Nanobody mutants against a PqqD family protein from Prevotellaceae

Target sequence: MKTKKDFSLKEVCGEFILIAEGKNNIDFSNIISMNESSALLWREIEGKEFTEETLRDILLEHYEVEPEDALADVQKLIHVWKNSHLIEE

Starting nanobody, numbered sequentially like the target: QVQLVESGGGPVEAGGSLRLSCAASGRTSGIVLMAWFRQAPGKEREFLSVLINLDVPISIADSVKGRFTMSRDPAKITVYLQMNGLKPEDTAVYYCAAVQERPEGGRYREEDIKDWGQGTQVTVSS

In silico complex, binder last:
Amino acid sequence: MKTKKDFSLKEVCGEFILIAEGKNNIDFSNIISMNESSALLWREIEGKEFTEETLRDILLEHYEVEPEDALADVQKLIHVWKNSHLIEE
Amino acid sequence: QVQLVESGGGPVEAGGSLRLSCAASGRTSGIVLMAWFRQAPGKEREFLSVLINLDVPISIADSVKGRFTMSRDPAKITVYLQMNGLKPEDTAVYYCAAVQERPEGGRYREEDIKDWGQGTQVTVSS
Repeated sequence: MKTKKDFSLKEVCGEFILIAEGKNNIDFSNIISMNESSALLWREIEGKEFTEETLRDILLEHYEVEPEDALADVQKLIHVWKNSHLIEE
Repeated sequence: QVQLVESGGGPVEAGGSLRLSCAASGRTSGIVLMAWFRQAPGKEREFLSVLINLDVPISIADSVKGRFTMSRDPAKITVYLQMNGLKPEDTAVYYCAAVQERPEGGRYREEDIKDWGQGTQVTVSS
């Protein structure tokens, strides 16, 4: 899996948002909400190939969580990113 | 509930300027973003700009970039849309919106917005 191009991650007063940037008009639906851990993962793998295990291992490195819980969280996150059209297979 | 009241619309000549205001009242402490939209007759509603956490505006639509500026009053829950170099195609009803709940890790969606002002009419004549 790989992140799509033309997204910019911003932190504004404790809010993490991902914005589609490009040559075209910005639409309201091109503003994506992220929590702190999702923003960390996006920064680590932006523009790179990754797997579920890639994201899991990053979570295990930064947080005190069980591997099973981390993988479950990653699978949910990937589902959200796919549904939001943020990543490609 | 949040109540939003837009003001500052009206007739204006092409090339002129207007400043729209949106005052938020009620349960304002949980507002995550405020945004300006507009709807011209017979067209779909168009997103213009957004302010996250009542801080610096982070988005402006390309159609109005360089002419419109979103800002806030640091002392109260009020956002502004400064509109310069107005053109007849800017004629529309301008709406303020507020969002209090984040879409958990997903895209913000206009259809999920619950808090809208009643709108203020801007009419640009030649």

All structures and outcomes here were computed rather than measured, with designs ranked by their predicted interfaces.

Mutant 1. Changing binder Ile58 to Gln and Pro103 to Val ranked far lower than the starting sequence, with no reliable pose. In CDR2, Ile58 had packed against target Ile17 and Ile19, while CDR3's Pro103 lay against target Ser33. A polar amide may suit those isoleucines poorly, and losing proline may have loosened the loop.

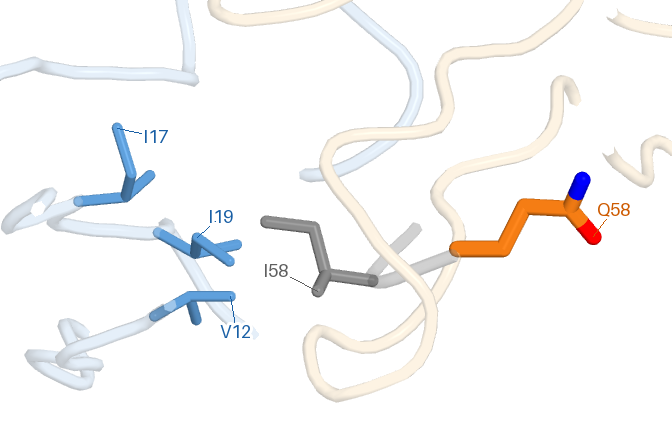
Ile58 to Gln near target Val12, Ile17 and Ile19, with the old side chain gray, the new one orange and target residues blue. The close-ups each come from a single predicted structure, whose polar contacts are dashed; the text follows the consensus of the predictions, so the two can differ.

Mutant 2. Val32 to Gln, Glu104 to Asp and Gly106 to Thr together ranked higher, becoming the parent sequence. Glu104 had made no steady contact, whereas the shorter Asp hydrogen-bonded to target Ser38 and the Asn35 backbone. Thr106 kept the backbone bond to target Ser33, and CDR1's Gln32 only grazed the target. Binder Arg102 lost its salt bridge to target Glu15 but, like Gly105, gained a backbone bond to Ser33. This richer network plausibly helped, though no mutation was tested alone.

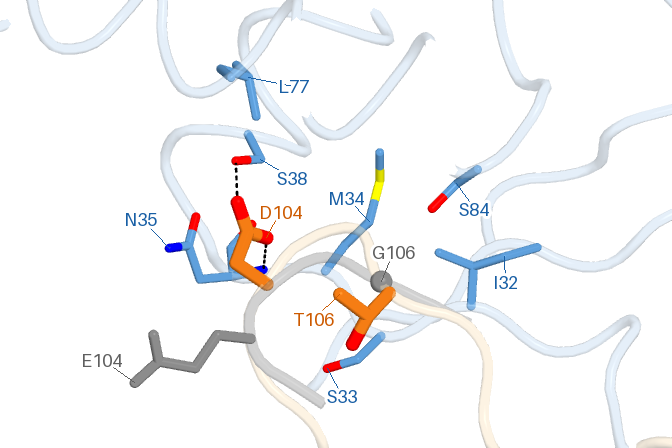
Gly106 to Thr and Glu104 to Asp, with target Ser33, Asn35 and Ser38.

Mutant 3. With Ser59 to Gln, Gln100 to Arg and Glu110 to Gln, the design ranked far lower and could not be placed confidently. Ser59 had only brushed target Ile26, Glu110 had grazed target Phe28, and Gln100 had no steady partner. These sparse contacts did not explain the drop.

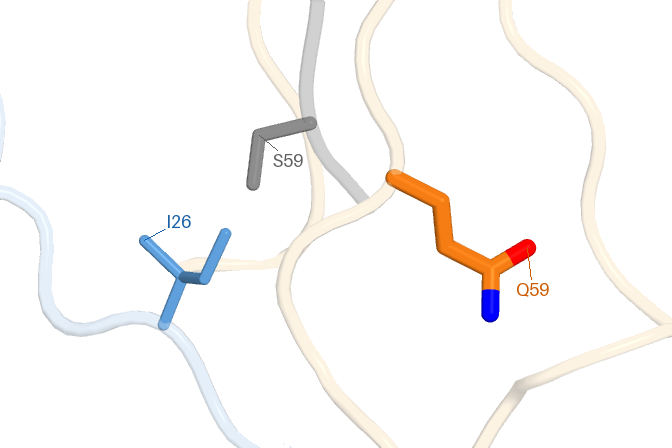
Ser59 to Gln beside target Ile26, overlaid on the parent pose.

Mutant 4. Asn53 to Arg, Ile58 to Leu and Arg109 to Leu ranked far lower, without a dependable pose. Asn53 had rested on target Glu15 and Ile58 on target Ile17, while Arg109 scarcely reached target Phe28. Arginine could in principle pair with glutamate, but its bulk, or leucine's different branching, may have disturbed CDR2.

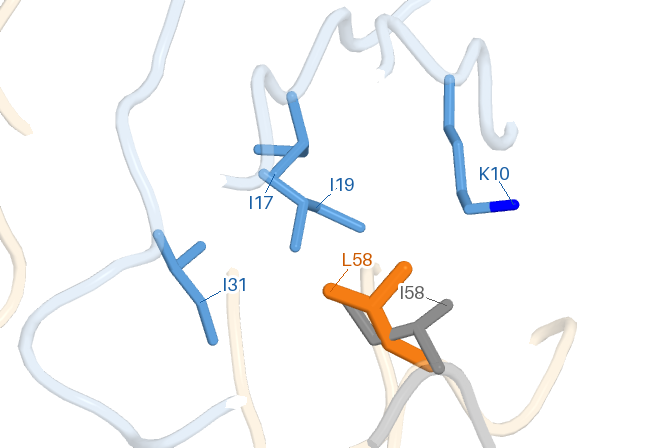
Ile58 to Leu near target Ile17, Ile19 and Ile31.

Mutant 5. The combination of Leu33 to Phe, Arg107 to Thr and Tyr108 to Val ranked far lower, leaving the pose uncertain. Leu33 had been marginal, but Arg107 had hydrogen-bonded to target Asn30 and the backbones of Ser29 and Ser84. Tyr108 had covered target Phe28, Ile31, Ile32 and Ser33. The smaller replacements probably lacked arginine's reach and tyrosine's broad surface.

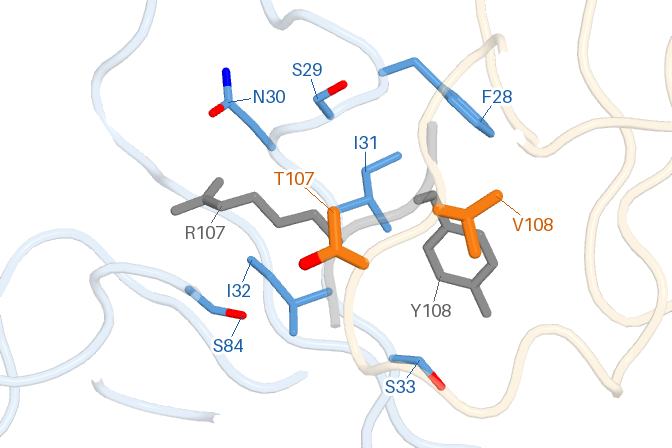
Tyr108 to Val and Arg107 to Thr on the parent pose, with target Phe28 through Ser33 and Ser84.

Mutant 6. Leu33 to Met, Ile52 to Ala and Ile58 to Val also ranked far lower, with no trustworthy placement. Ile52 had packed on target Val12, Glu15 and Ile17, and Ile58 shared Ile17. Trimming both may have left these mostly hydrophobic strand residues poorly covered.

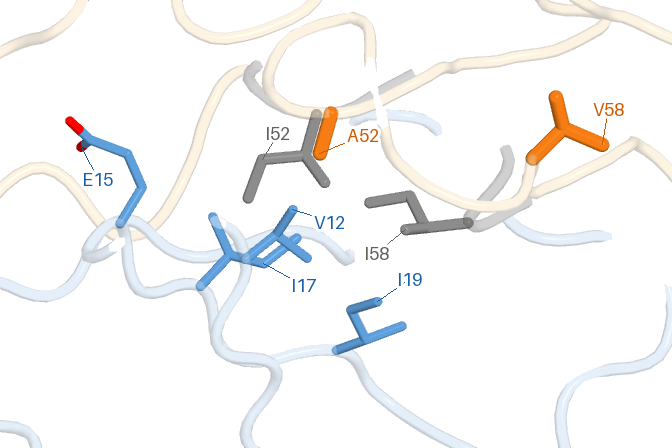
Ile52 to Ala and Ile58 to Val on the parent pose, near target Val12, Ile17 and Ile19.

Mutant 7. Mutating Arg109 to Phe and Glu110 to Gln produced a far lower rank and no confident pose. Both original residues had merely skimmed target Phe28, so direct contacts offered little explanation. Their charges may have supported the shape of CDR3.

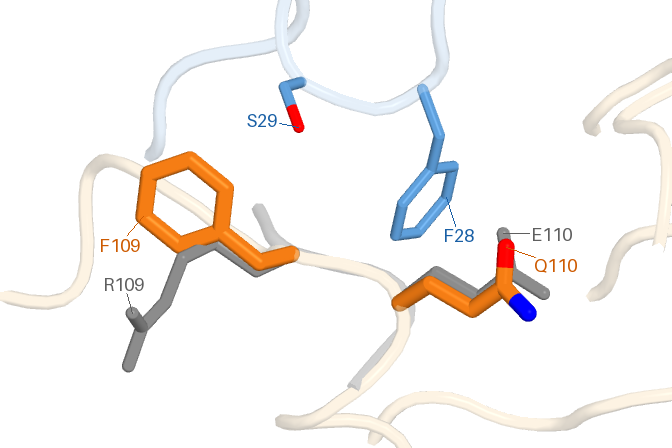
Arg109 to Phe and Glu110 to Gln on the parent pose, beside target Phe28 and Ser29.

Mutant 8. Gln32 to Asp with Ile52 to Tyr ranked far lower, and its placement was unresolved. Gln32 had lain lightly against target Glu15, Phe16 and Ile17, so aspartate risked repelling the glutamate. Tyrosine may have been too large for Ile52's place against target Val12 and Ile17.

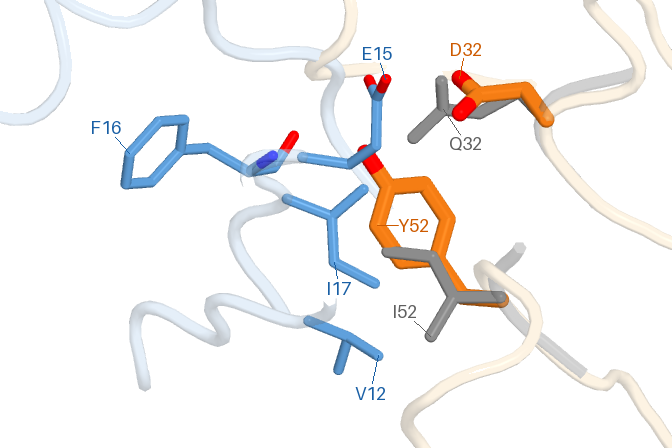
Ile52 to Tyr and Gln32 to Asp on the parent pose, with target Val12, Glu15 and Ile17.

Mutant 9. Arg107 to Trp and Ile113 to Trp ranked far lower, again lacking a reliable pose. Tryptophan could hardly reproduce the several hydrogen bonds of Arg107. At position 113, where isoleucine had packed on target Phe28, the large ring may have caused crowding.

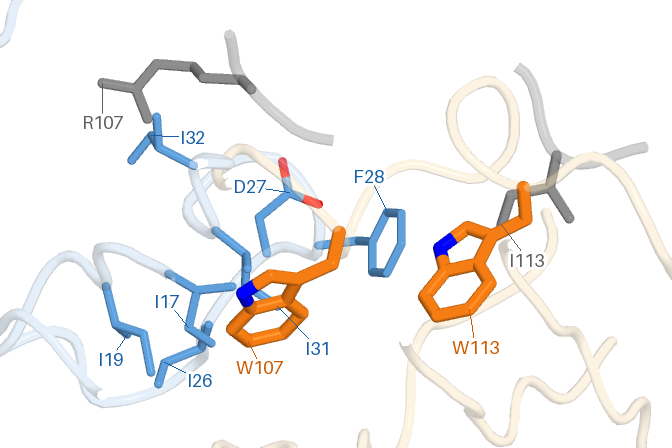
Arg107 to Trp and Ile113 to Trp on the parent pose, around target Phe28, Ile31 and Ile32.

Mutant 10. Gln32 to Tyr, Asp55 to Gly and Thr106 to Gly ranked far lower. Tyr32 gained a hydrogen bond to target Glu15, Gly55 gave up packing on target Val12, and Gly106 retained the backbone bond to target Ser33. Despite some other gains, the binder lost the contacts of Ile52 with target Val12, Val99 with Phe28, and Arg102 with Ser33. Those losses, or a more flexible CDR3, may have outweighed the new bonds.

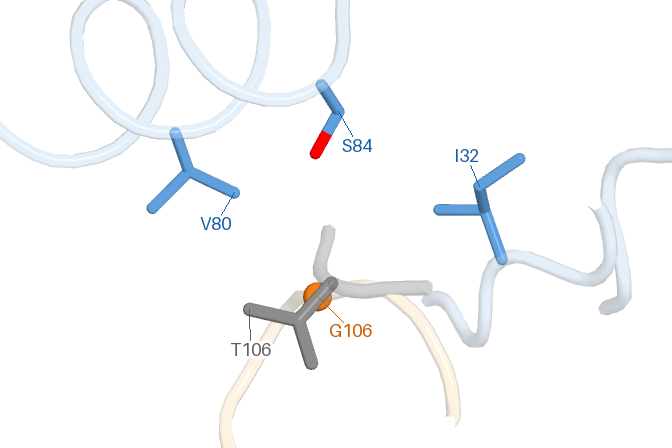
Thr106 to Gly near target Ile32, Val80 and Ser84.

Mutant 11. Pairing Thr106 to Val with Arg109 to Tyr ranked far lower and gave no credible pose. Thr106 had bonded to target Ser33 through its backbone, which valine could also supply, and Arg109 had hardly touched the target. The contacts left this result unexplained.

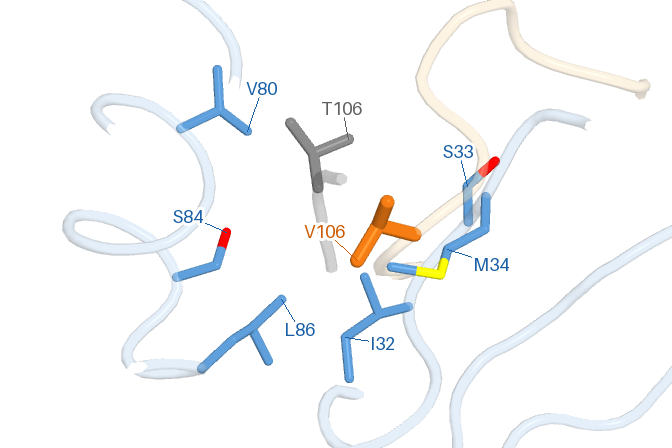
Thr106 to Val on the parent pose, near target Ser33, Val80 and Ser84.

Mutant 12. Val99 to Leu and Arg109 to Gln ranked far lower, with the pose in doubt. Val99 had packed on target Phe28, where a longer side chain might not fit. Every mutant replacing Arg109 had now fallen, hinting at a structural role, although each carried other mutations.

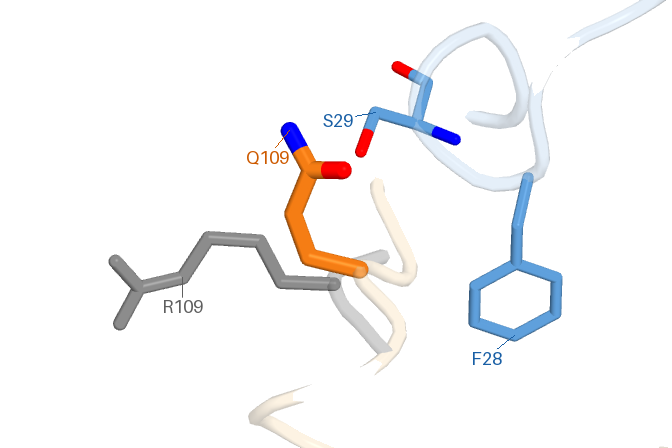
Arg109 to Gln on the parent pose, beside target Phe28 and Ser29.

Mutant 13. For Asp104 to Tyr with Gly105 to Ala, the rank was far lower and no pose was convincing. Tyrosine removed the compact carboxylate that had engaged target Asn35 and Ser38. Gly105 had bonded through its backbone to target Ser33 and Ser84, a close approach that even a methyl group might obstruct.

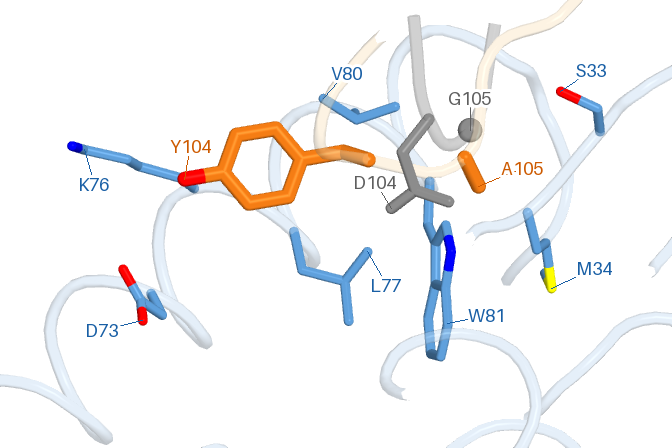
Asp104 to Tyr and Gly105 to Ala near target Ser33, Leu77, Val80 and Trp81.

Mutant 14. Ser59 to Ala, Val99 to Leu and Gly105 to Glu ranked far lower, without a settled placement. Ser59 had offered little contact to lose. Leucine again enlarged the residue against target Phe28, while glutamate added bulk and charge where glycine had hugged target Ser33. Either could have disrupted the fit.

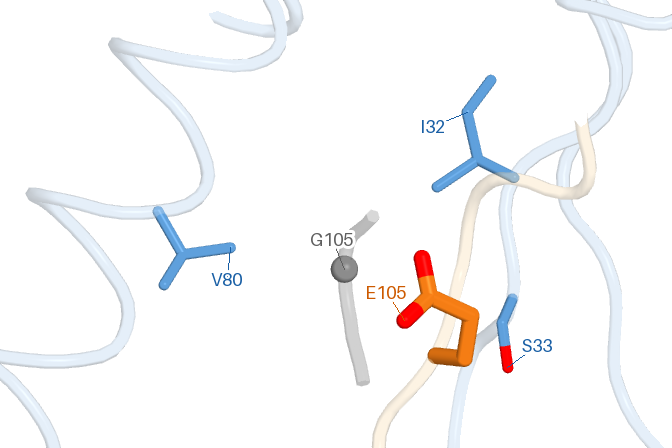
Gly105 to Glu on the parent pose, with target Ile32, Ser33 and Val80.

Mutant 15. Asp55 to Gly and Ser59 to Gln ranked higher, replacing mutant 2 as the parent sequence. Gly55 lost the contact with target Val12, but Gln59 packed on target Ile19 and Ile26, where serine had only brushed Ile26. Binder Phe47 and Val50 also regained packing on target Asp27 and Ile31, respectively. Glutamine's reach and glycine's flexibility may have seated CDR2 better. Both mutations had appeared in lower-ranked mutants (3 and 10), so their value seemed to depend on the accompanying changes.

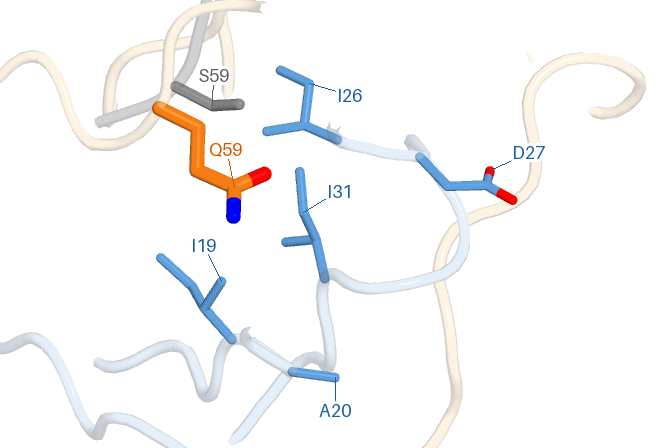
Ser59 to Gln with target Ile19, Ile26 and Asp27.

Mutant 16. Val99 to Met, Pro103 to Asn and Asp104 to Ile ranked far lower, yielding no dependable pose. Isoleucine's side chain could not replace aspartate's hydrogen bonds to target Asn35 and Ser38. Methionine may have crowded target Phe28, and Pro103, though barely in contact, may have braced the loop.

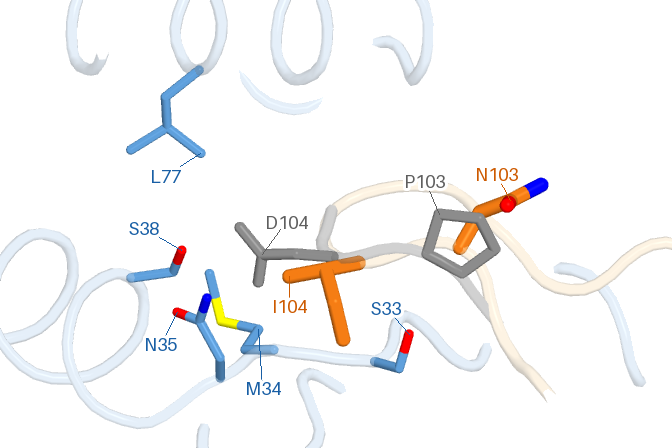
Asp104 to Ile and Pro103 to Asn near target Ser33, Asn35 and Ser38.

Mutant 15 was the best design, carrying Gln32, Gly55, Gln59, Asp104 and Thr106. It ranked far higher than the start, with a moderately confident predicted interface.

Final sequence: QVQLVESGGGPVEAGGSLRLSCAASGRTSGIQLMAWFRQAPGKEREFLSVLINLGVPIQIADSVKGRFTMSRDPAKITVYLQMNGLKPEDTAVYYCAAVQERPDGTRYREEDIKDWGQGTQVTVSS

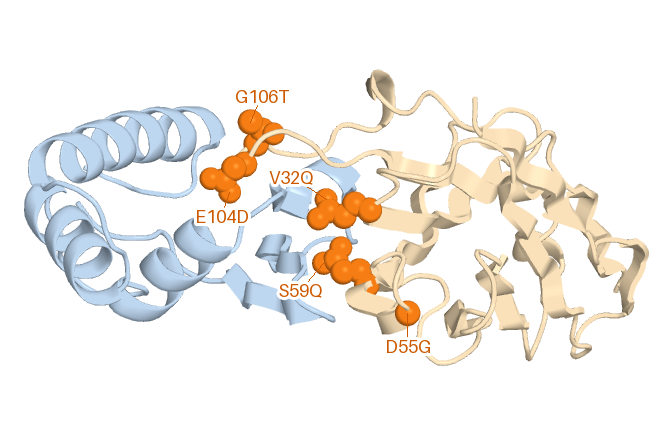
The final complex, with the target pale blue, the binder pale orange and side chains differing from the start as orange spheres.

The predictions favored a CDR3 whose backbone bonded to the target strand at Ile31 and Ser33. It carried a short acidic Asp104 for target Asn35 and Ser38, Gly105 for close approach, Thr106 beside it, a long hydrogen-bonding Arg107 for target Ser29 and Ser84, and an aromatic Tyr108 across the strand. They also favored hydrophobic cover of target Phe28 by binder Leu33, Phe47, Val99, Tyr108 and Ile113. In CDR2, the preferred design placed Ile52 on target Val12 and Ile17, Ile58 on Ile19, and the longer Gln59 on Ile19 and Ile26, with glycine at 55.

The predictions disfavored enlarging binder positions 99, 105 or 113, replacing Ile52 or Ile58, losing Pro103 or the polar groups at 104 and 107, and altering Arg109 or Glu110. Because every mutant combined mutations, these remained inferences about individual positions.